The starting design is a 120-residue nanobody that sits against a largely helical face of uL22, a protein of the bacterial large ribosomal subunit. All structures and binding effects described here are computed, and none has been tested experimentally.

Target sequence: MAQDLNQDRSALAQGTLIRSSTRKLNLVAEQIRGMHVTRALDVLANSKRRVAKEVRKVLMSAIANAENNHNLDVDRLSVAEACVGRAFVMKRFHARGRSRSGKIWKEFSKLRLVVTEKEGA

Starting nanobody: EVQLVESGGGLVQAGGSLRLSCAASGFSIKGQPATWYRQAPGKEREWVAAIVSRRLTLYADSVKGRFTISRDNSKNTVYLQMNSLKPEDTAVYYCNVNIVEDGRIEDEYWGQGTQVTVSS

Backbone model:
């Protein structure tokens, strides 16, 4: 895991229970990785992917953290990390019926966003 | 005791203006992301405007240049100034505030909504 963060120039946010597969969430996370936060927020706002709303919330949290707790210049922030992982999978069984083959998986994912102040951006 | 209350909606002629207010009680909005959403009949709720930091505001393309989001920390209130209103702006407008601590969304609050109707 990339833990080599400049604490004075970066801020973290996490979304821990996002109702989406890791693949779908990662498609959105990849899209914004490396973008300036203003551009990333616009992209997420105009995205047709349902999960983009959740990613936007986490990104807004990272920006608020950057300004409030790290005193960073929000005009210079870019998405440095956008990492996706599986949080858990909720299994549903219809054991009382004849639906033995009808397992339904509800996947929950987590998202870690790191924003950092970029020089020369 | 914790609540968000929207106000300022109503009926207005196309081209007119309204200012929506979202007053918070039981918690402070200072430094917290706030978002206005709207939902027209038969449509999904869509975001309209957000104020993320003191300097960072965002607008949906459909409202850029016509709407302005702002906040007054002394009144613990978020505003949405809506100018040059169009019939397609007709919707119930909802205020949303996320309480963020150490990069985590600890709480999320929604108001009850206020109806905006723009007649042609």
């Amino acid at each position: 895991m990339a833990q080599d963060l400049n604490q004075d120039r970066s801020a973290l946010a996490q979304g821990t229970l996002i109702r989406s597969s890791t693949r779908k969430l990662n498609l959105v996370a990849e899209q914004i990785r490396g973008m300036h936060v203003t551009r990333a927020l616009d992209v997420l706002a105009n995205s047709k992917r349902r999960v983009a709303k959740e990613v936007r919330k986490v990104l807004m949290s990272a920006i608020a953290n950057a300004e409030n707790n790290h005193n960073l210049d929000v005009d210079r922030l870019s998405v440095a990390e956008a990492c996706v992982g599986r949080a858990f999978v909720m299994k549903r069984f219809h054991a009382r019926g004849r639906s033995r083959s009808g397992k339904i998986w509800k996947e929950f994912s987590k998202l870690r966003l790191v924003v950092t102040e970029k020089e020369g951006a | 005791e914790v609540q968000l209350v929207e106000s300022g909606g109503g009926l207005v002629q196309a081209g007119g203006s309204l200012r929506l207010s979202c007053a918070a009680s039981g918690f402070s909005i200072k430094g917290q992301p706030a978002t206005w959403y709207r939902q027209a009949p038969g449509k999904e709720r869509e975001w309209v405007a957000a104020i993320v930091s003191r300097r960072l505001t965002l607008y949906a393309d459909s409202v850029k240049g016509r709407f302005t989001i702002s906040r007054d920390n002394s009144k613990n209130t978020v505003y949405l100034q809506m100018n040059s209103l169009k019939p397609e702006d007709t919707a119930v407008y909802y205020c949303n505030v996320n309480i963020v601590e150490d990069g985590r969304i600890e709480d999320e609050y929604w108001g009850q909504g206020t109806q905006v109707t723009v007649s042609s």

Residues are numbered sequentially along each chain, without an antibody numbering scheme. In the binder's CDR1 and CDR2 loops, Pro33, Val52 and Leu56 cover a nonpolar patch formed by target Met60, Ile63 and Ala64. Binder Leu58 meets target Leu41, and framework Trp47 leans on target Ala45 and Arg56. Binder Gly31 and Arg54 make backbone hydrogen bonds with target Asn68 and Glu67, respectively, while binder Arg55 forms a salt bridge with target Asp75.

In CDR3, Val100 rests on target Ser61, Ile105 and Glu108 engage target Lys57, and Gly103 pairs its backbone with that of target Gln14. Each step makes substitutions in the running best, initially this design.

## Step 1: Val52Arg

Val52Arg, in CDR2, is predicted to be severely damaging. Valine fits against target Met60 and Ile63, whereas the arginine variant cannot be placed reliably on the target. A long, charged side chain is probably hard to accommodate on this nonpolar patch, and the starting design stays.

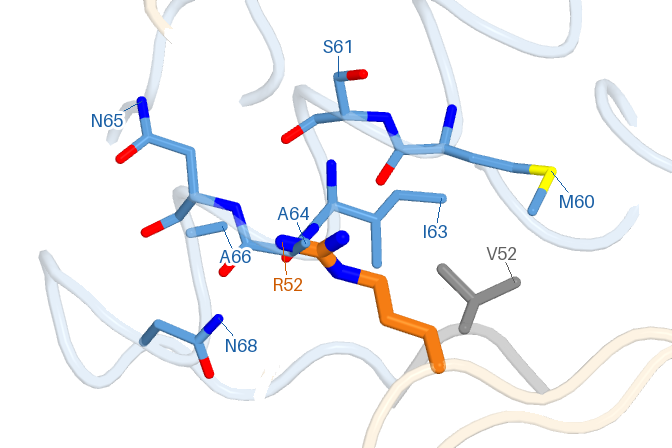
Val52Arg overlaid on the earlier design's pose, with the old side chain in gray, the new one in orange and target residues, including Met60, Ile63 and Ala64, in blue. Each close-up shows one of several predicted models, with close polar atoms joined by dashes; the text goes by what most predictions agree on, which may be fewer bonds.

## Step 2: Gly31Gln

In CDR1, Gly31Gln is predicted to be tolerated, with little net effect. The backbone hydrogen bond to target Asn68 survives, and the new side chain lies against the same residue. Binder Ser53 also picks up a hydrogen bond to target Glu67. These extra contacts bring no clear benefit, and the substitution is not kept.

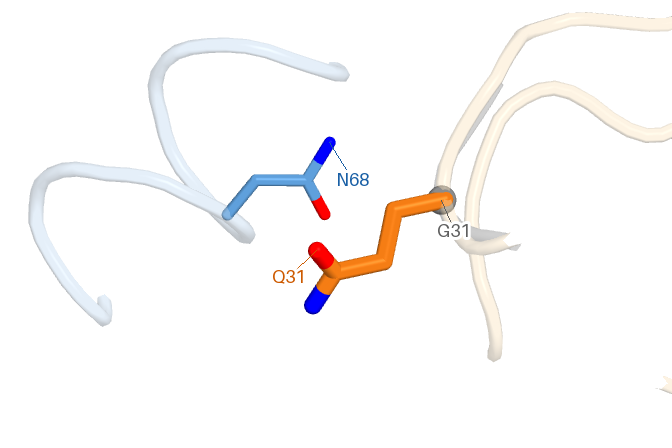
Gly31Gln beside target Asn68.

## Step 3: Thr35Ile, Arg54Lys and Arg104Trp

Together, Thr35Ile, Arg54Lys and Arg104Trp are predicted to be damaging. Beforehand, Arg54 in CDR2 contacts target Glu67, Thr35 in CDR1 grazes target Arg56 and Met60, and Arg104 in CDR3 just reaches target Gln14. Afterward, the binder's placement is uncertain, so the contacts cannot say which substitution is responsible. All three are dropped.

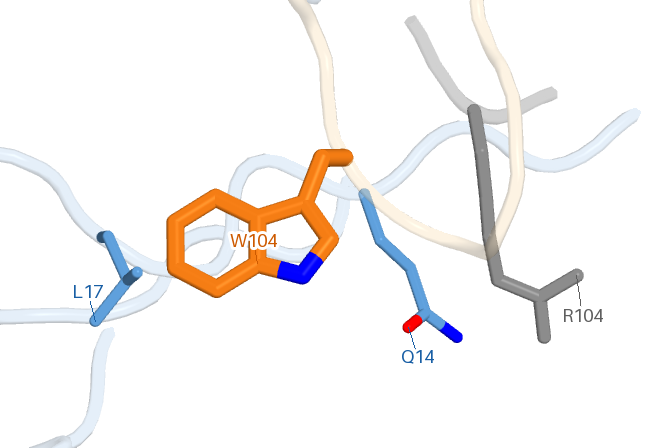
Arg104Trp overlaid on the earlier pose, near target Gln14 and Leu17.

## Step 4: Val100Phe

The CDR3 substitution Val100Phe is predicted to be tolerated, leaving the design about level. Phenylalanine rests on target Ser61 just as valine does. There seems to be room for a ring, but a small polar serine may offer it little extra surface to bury. The running best keeps valine.

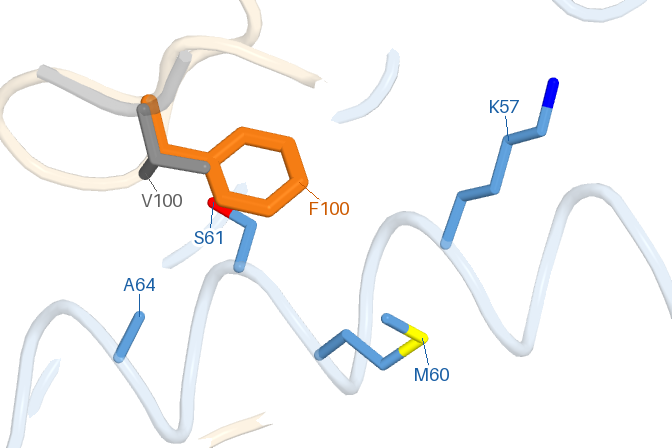
Val100Phe with target Lys57, Met60, Ser61 and Ala64.

## Step 5: Val52Ile and Ser53Phe

Pairing Val52Ile with Ser53Phe is predicted to be highly damaging. In the running best, Val52 sits on target Met60 and Ile63, while Ser53 only brushes target Glu67 and Val74. The variant has no dependable binding arrangement and is discarded. Enlarging two adjacent CDR2 residues may crowd the target helix, though their effects cannot be separated here.

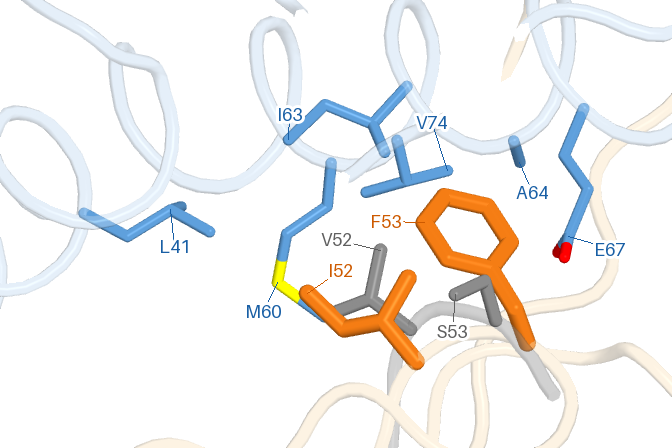
Val52Ile and Ser53Phe near target Met60, Ile63, Glu67 and Val74.

## Step 6: Pro33Ser

Pro33Ser is predicted to be damaging. The CDR1 proline lays its ring against target Met60 and Ala64, and with serine the modeled complex becomes uncertain. Proline supplies both nonpolar surface and backbone stiffness, and losing either could explain the result. It stays in the running best.

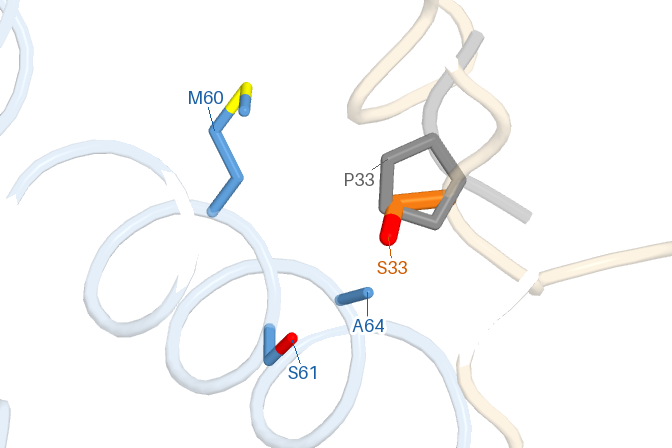
Pro33Ser with target Met60, Ser61 and Ala64.

## Step 7: Thr35Ala, Arg54Ile and Gly103Ser

The combination of Thr35Ala, Arg54Ile and Gly103Ser is predicted to be strongly damaging. Originally, Thr35 is marginal to the interface, Arg54 contacts target Glu67, and Gly103 shares a backbone hydrogen bond with target Gln14. Glycine allows backbone shapes that serine disfavors, which might matter for that pairing. With three changes and no trustworthy placement, this remains a guess, and none is retained.

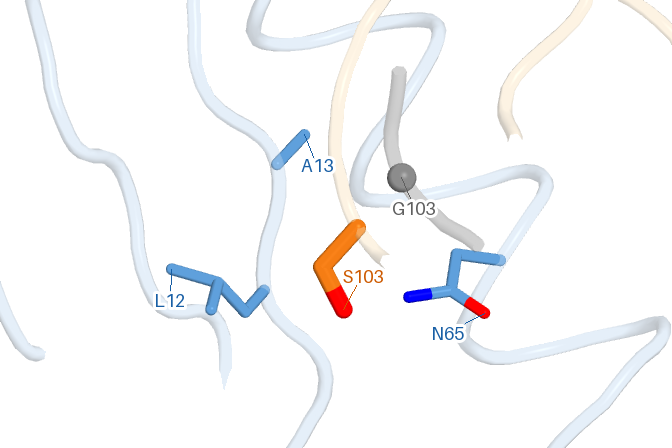
Gly103Ser near target Leu12, Ala13 and Asn65.

## Step 8: Arg55Leu and Val100Thr

Arg55Leu and Val100Thr are jointly predicted to be tolerated, with no real gain. Binder position 55 trades its salt bridge with target Asp75 for a backbone hydrogen bond to target Glu67, and Thr100 still meets target Ser61. Elsewhere, binder Ser53 engages target Glu67 and binder Ile105 reaches target Val58. The salt bridge therefore looks replaceable, but the running best is unchanged.

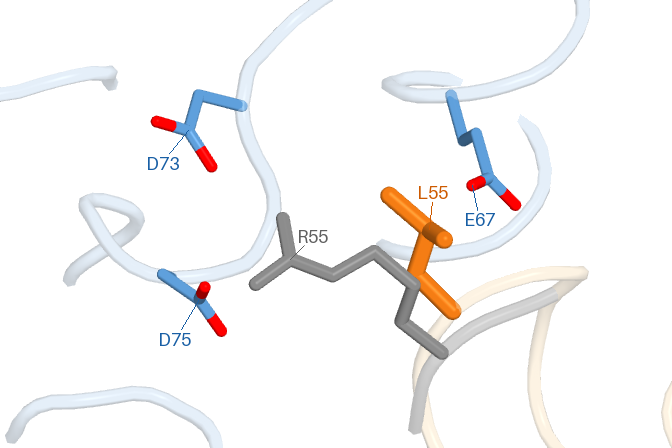
Arg55Leu with target Glu67, Asp73 and Asp75.

## Step 9: Thr35Tyr, Arg54Lys and Asp102Asn

Making Thr35Tyr, Arg54Lys and Asp102Asn at once is predicted to be tolerated and roughly neutral. Tyr35 reaches further than threonine, settling against target Lys57 and Met60. Binder Ser53 and Asn96 gain hydrogen bonds to target Glu67 and Lys57, respectively. Meanwhile, Lys54 nearly lets go of Glu67, Asn102 has no lasting contact, and binder Val100 leaves target Ser61. Gains and losses may cancel, and the set is not carried forward.

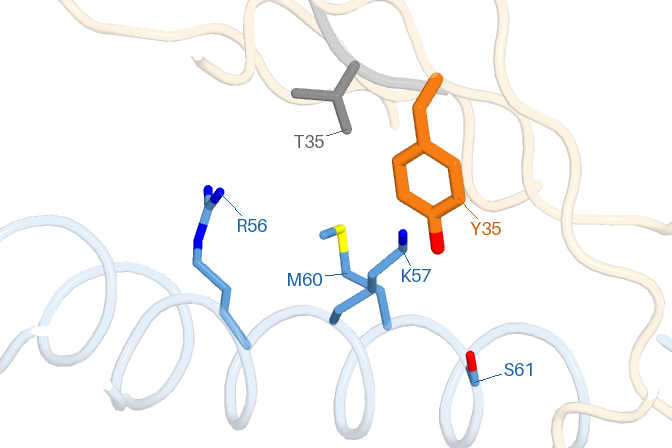
Thr35Tyr beside target Arg56, Lys57, Met60 and Ser61.

## Step 10: Ser53Tyr

On its own, Ser53Tyr is predicted to be severely damaging. Serine only skims target Glu67 and Val74, yet tyrosine leaves the binder without a convincing fit. Light contact need not mean spare room. An aromatic ring is probably too large here, which would also fit the phenylalanine in step 5. The substitution is rejected.

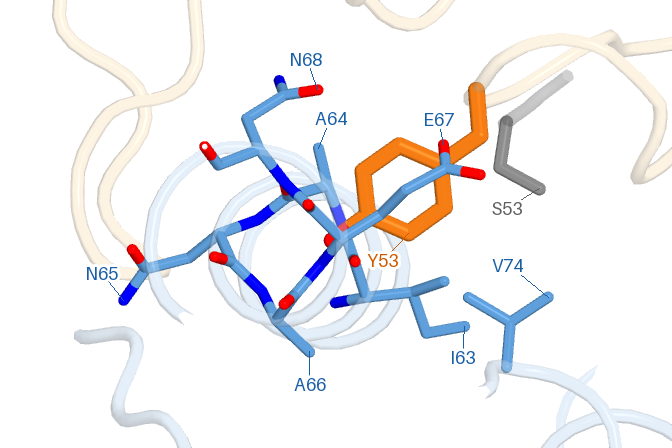
Ser53Tyr overlaid on the earlier pose, among target Ile63, Ala64, Glu67 and Val74.

## Step 11: Ser53Thr, Arg55His and Asp102Gly

As a group, Ser53Thr, Arg55His and Asp102Gly are predicted to be advantageous, and the variant becomes the running best. Thr53 nestles against target Ile63 and Glu67 and hydrogen bonds to the latter. His55 also touches and hydrogen bonds to Glu67, replacing arginine's salt bridge with target Asp75. Binder Arg54 loses its backbone bond to Glu67, and Gly102 remains peripheral, near target Asn65.

Threonine keeps serine's hydroxyl and adds just a methyl group, which plausibly suits a tight spot between nonpolar and acidic residues. Still, no single substitution can take the credit.

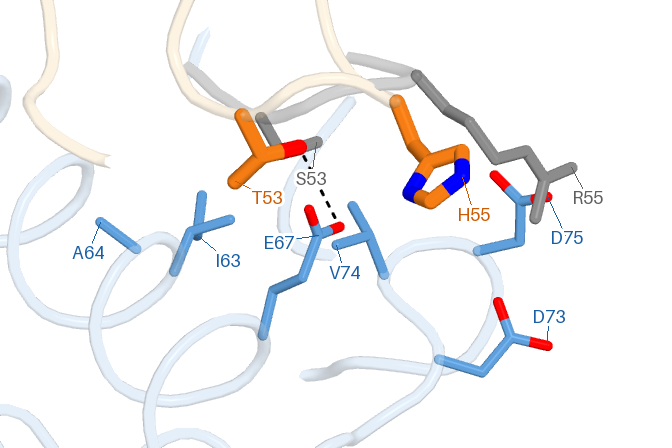
Ser53Thr and Arg55His with target Ile63, Glu67, Val74 and Asp75.

## Step 12: Val52Leu and Leu58Phe

In CDR2, Val52Leu with Leu58Phe is predicted to be very damaging. The existing side chains cover target Met60, Ile63 and Leu41, and their larger replacements yield no reliable complex. Both substitutions preserve nonpolar character, so size or shape is the likely problem at one or both sites. Neither is kept.

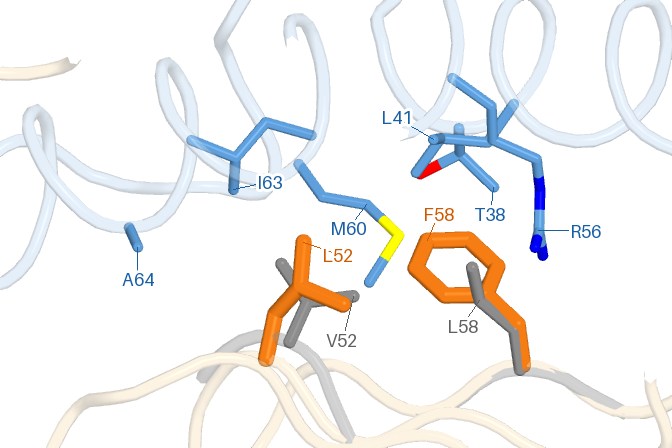
Val52Leu and Leu58Phe overlaid on the earlier pose, near target Leu41, Met60 and Ile63.

## Step 13: Val52Lys, Arg104Ser and Ile105Trp

Val52Lys, Arg104Ser and Ile105Trp are together predicted to be heavily damaging. In the running best, Val52 covers target Met60 and Ile63, Ile105 lies along target Lys57 and Ser61, and Arg104 makes only glancing contacts. The variant cannot be positioned with confidence and is set aside. A charge at position 52 echoes step 1, although either CDR3 change could contribute.

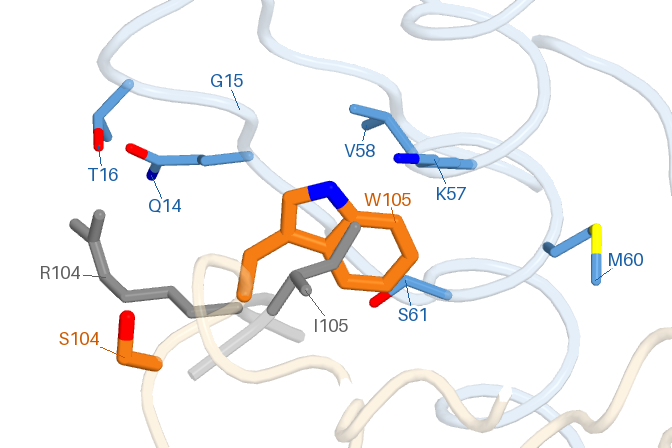
Ile105Trp and Arg104Ser overlaid on the earlier pose, near target Gln14, Thr16, Lys57 and Ser61.

## Step 14: Ile99Val and Glu101Asp

The CDR3 pair Ile99Val and Glu101Asp is predicted to be advantageous, and both enter the running best. Neither position holds a consistent contact with the target before or after, so contacts do not explain the gain. Each side chain loses one carbon, which might influence the shape of the loop.

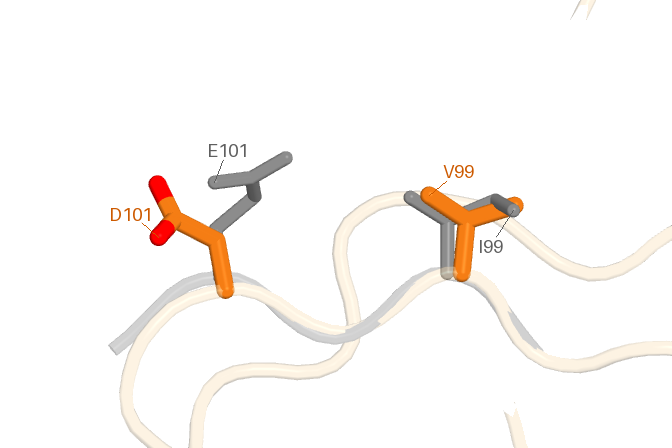
Ile99Val and Glu101Asp, with no target residue close enough to be drawn.

## Step 15: Asn98Leu

Asn98Leu, also in CDR3, is predicted to be strongly advantageous. Asparagine scarcely reaches target Lys57, whereas leucine lies against both Lys57 and Met60. Lysine has a hydrocarbon stem below its charged tip, and beside methionine this offers a nonpolar surface that probably suits leucine better than a polar amide. Since the substitution comes alone, the gain belongs to it, and it joins the running best.

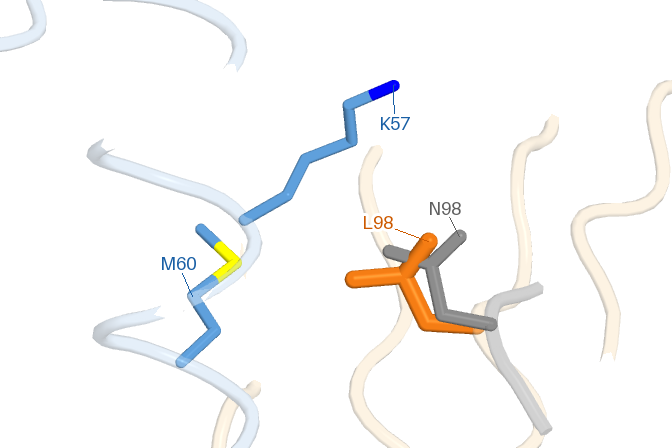
Asn98Leu with target Lys57 and Met60.

## Step 16: Thr53Ser, His55Arg and Val100Ile

Combining the reversals Thr53Ser and His55Arg with Val100Ile is predicted to be damaging. Ser53 still hydrogen bonds to target Glu67 but lacks threonine's contact with target Ile63. Arg55 gives up histidine's hold on Glu67 without recovering the salt bridge, while Ile100 keeps the contact with target Ser61. This points toward the CDR2 changes without isolating them, and the running best stands.

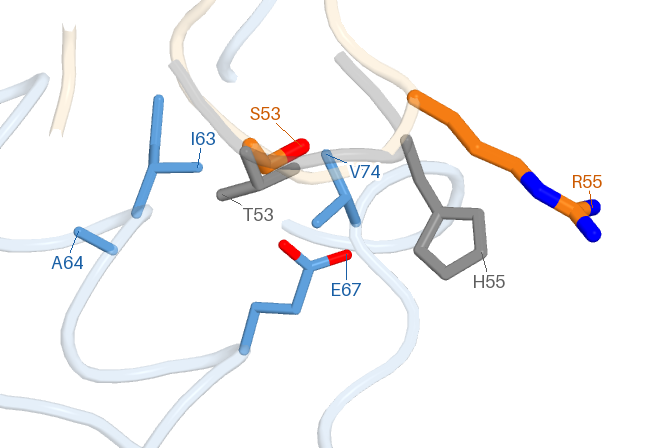
Thr53Ser and His55Arg near target Ile63, Ala64, Glu67 and Val74.

## The resulting design

The best design overall comes from step 15 and is predicted to be a large improvement on the start, with a confidently modeled interface. It carries Ser53Thr, Arg55His, Asn98Leu, Ile99Val, Glu101Asp and Asp102Gly.

Final nanobody: EVQLVESGGGLVQAGGSLRLSCAASGFSIKGQPATWYRQAPGKEREWVAAIVTRHLTLYADSVKGRFTISRDNSKNTVYLQMNSLKPEDTAVYYCNVLVVDGGRIEDEYWGQGTQVTVSS

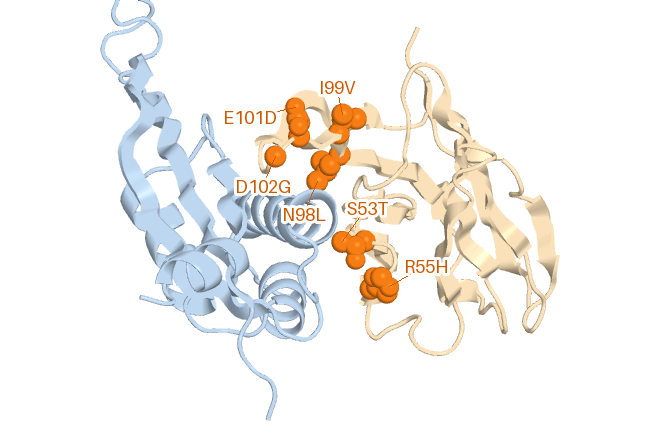
The whole final complex, with the target in pale blue, the binder in pale orange and side chains that differ from the start as orange spheres.

## What uL22 wants from a binder

The predictions favor compact nonpolar side chains over target Met60, Ile63, Ala64 and the stem of Lys57. Binder Pro33, Val52 and Leu98 have the clearest support, each from a single substitution. Binder Trp47, Leu56, Leu58 and Ile105 extend the contact surface, and Glu108 supplies an acidic partner for target Lys57.

Around target Glu67, the models favor modestly sized residues that combine close contact with a hydrogen bond, as binder Thr53 and His55 do, although that evidence comes from grouped changes. In CDR3, Gly103 and Arg104 hydrogen bond to target Gln14 in the final model, while position 100 appears permissive, accepting phenylalanine or threonine.

The predictions argue against an aromatic ring at binder position 53, serine in place of Pro33, and charge or extra bulk at position 52. Every variant that replaces Val52 fares far worse, though only arginine is tried alone. Extra contacts do not guarantee a predicted gain, and the clearest benefit comes from giving a nonpolar patch a nonpolar partner that fits.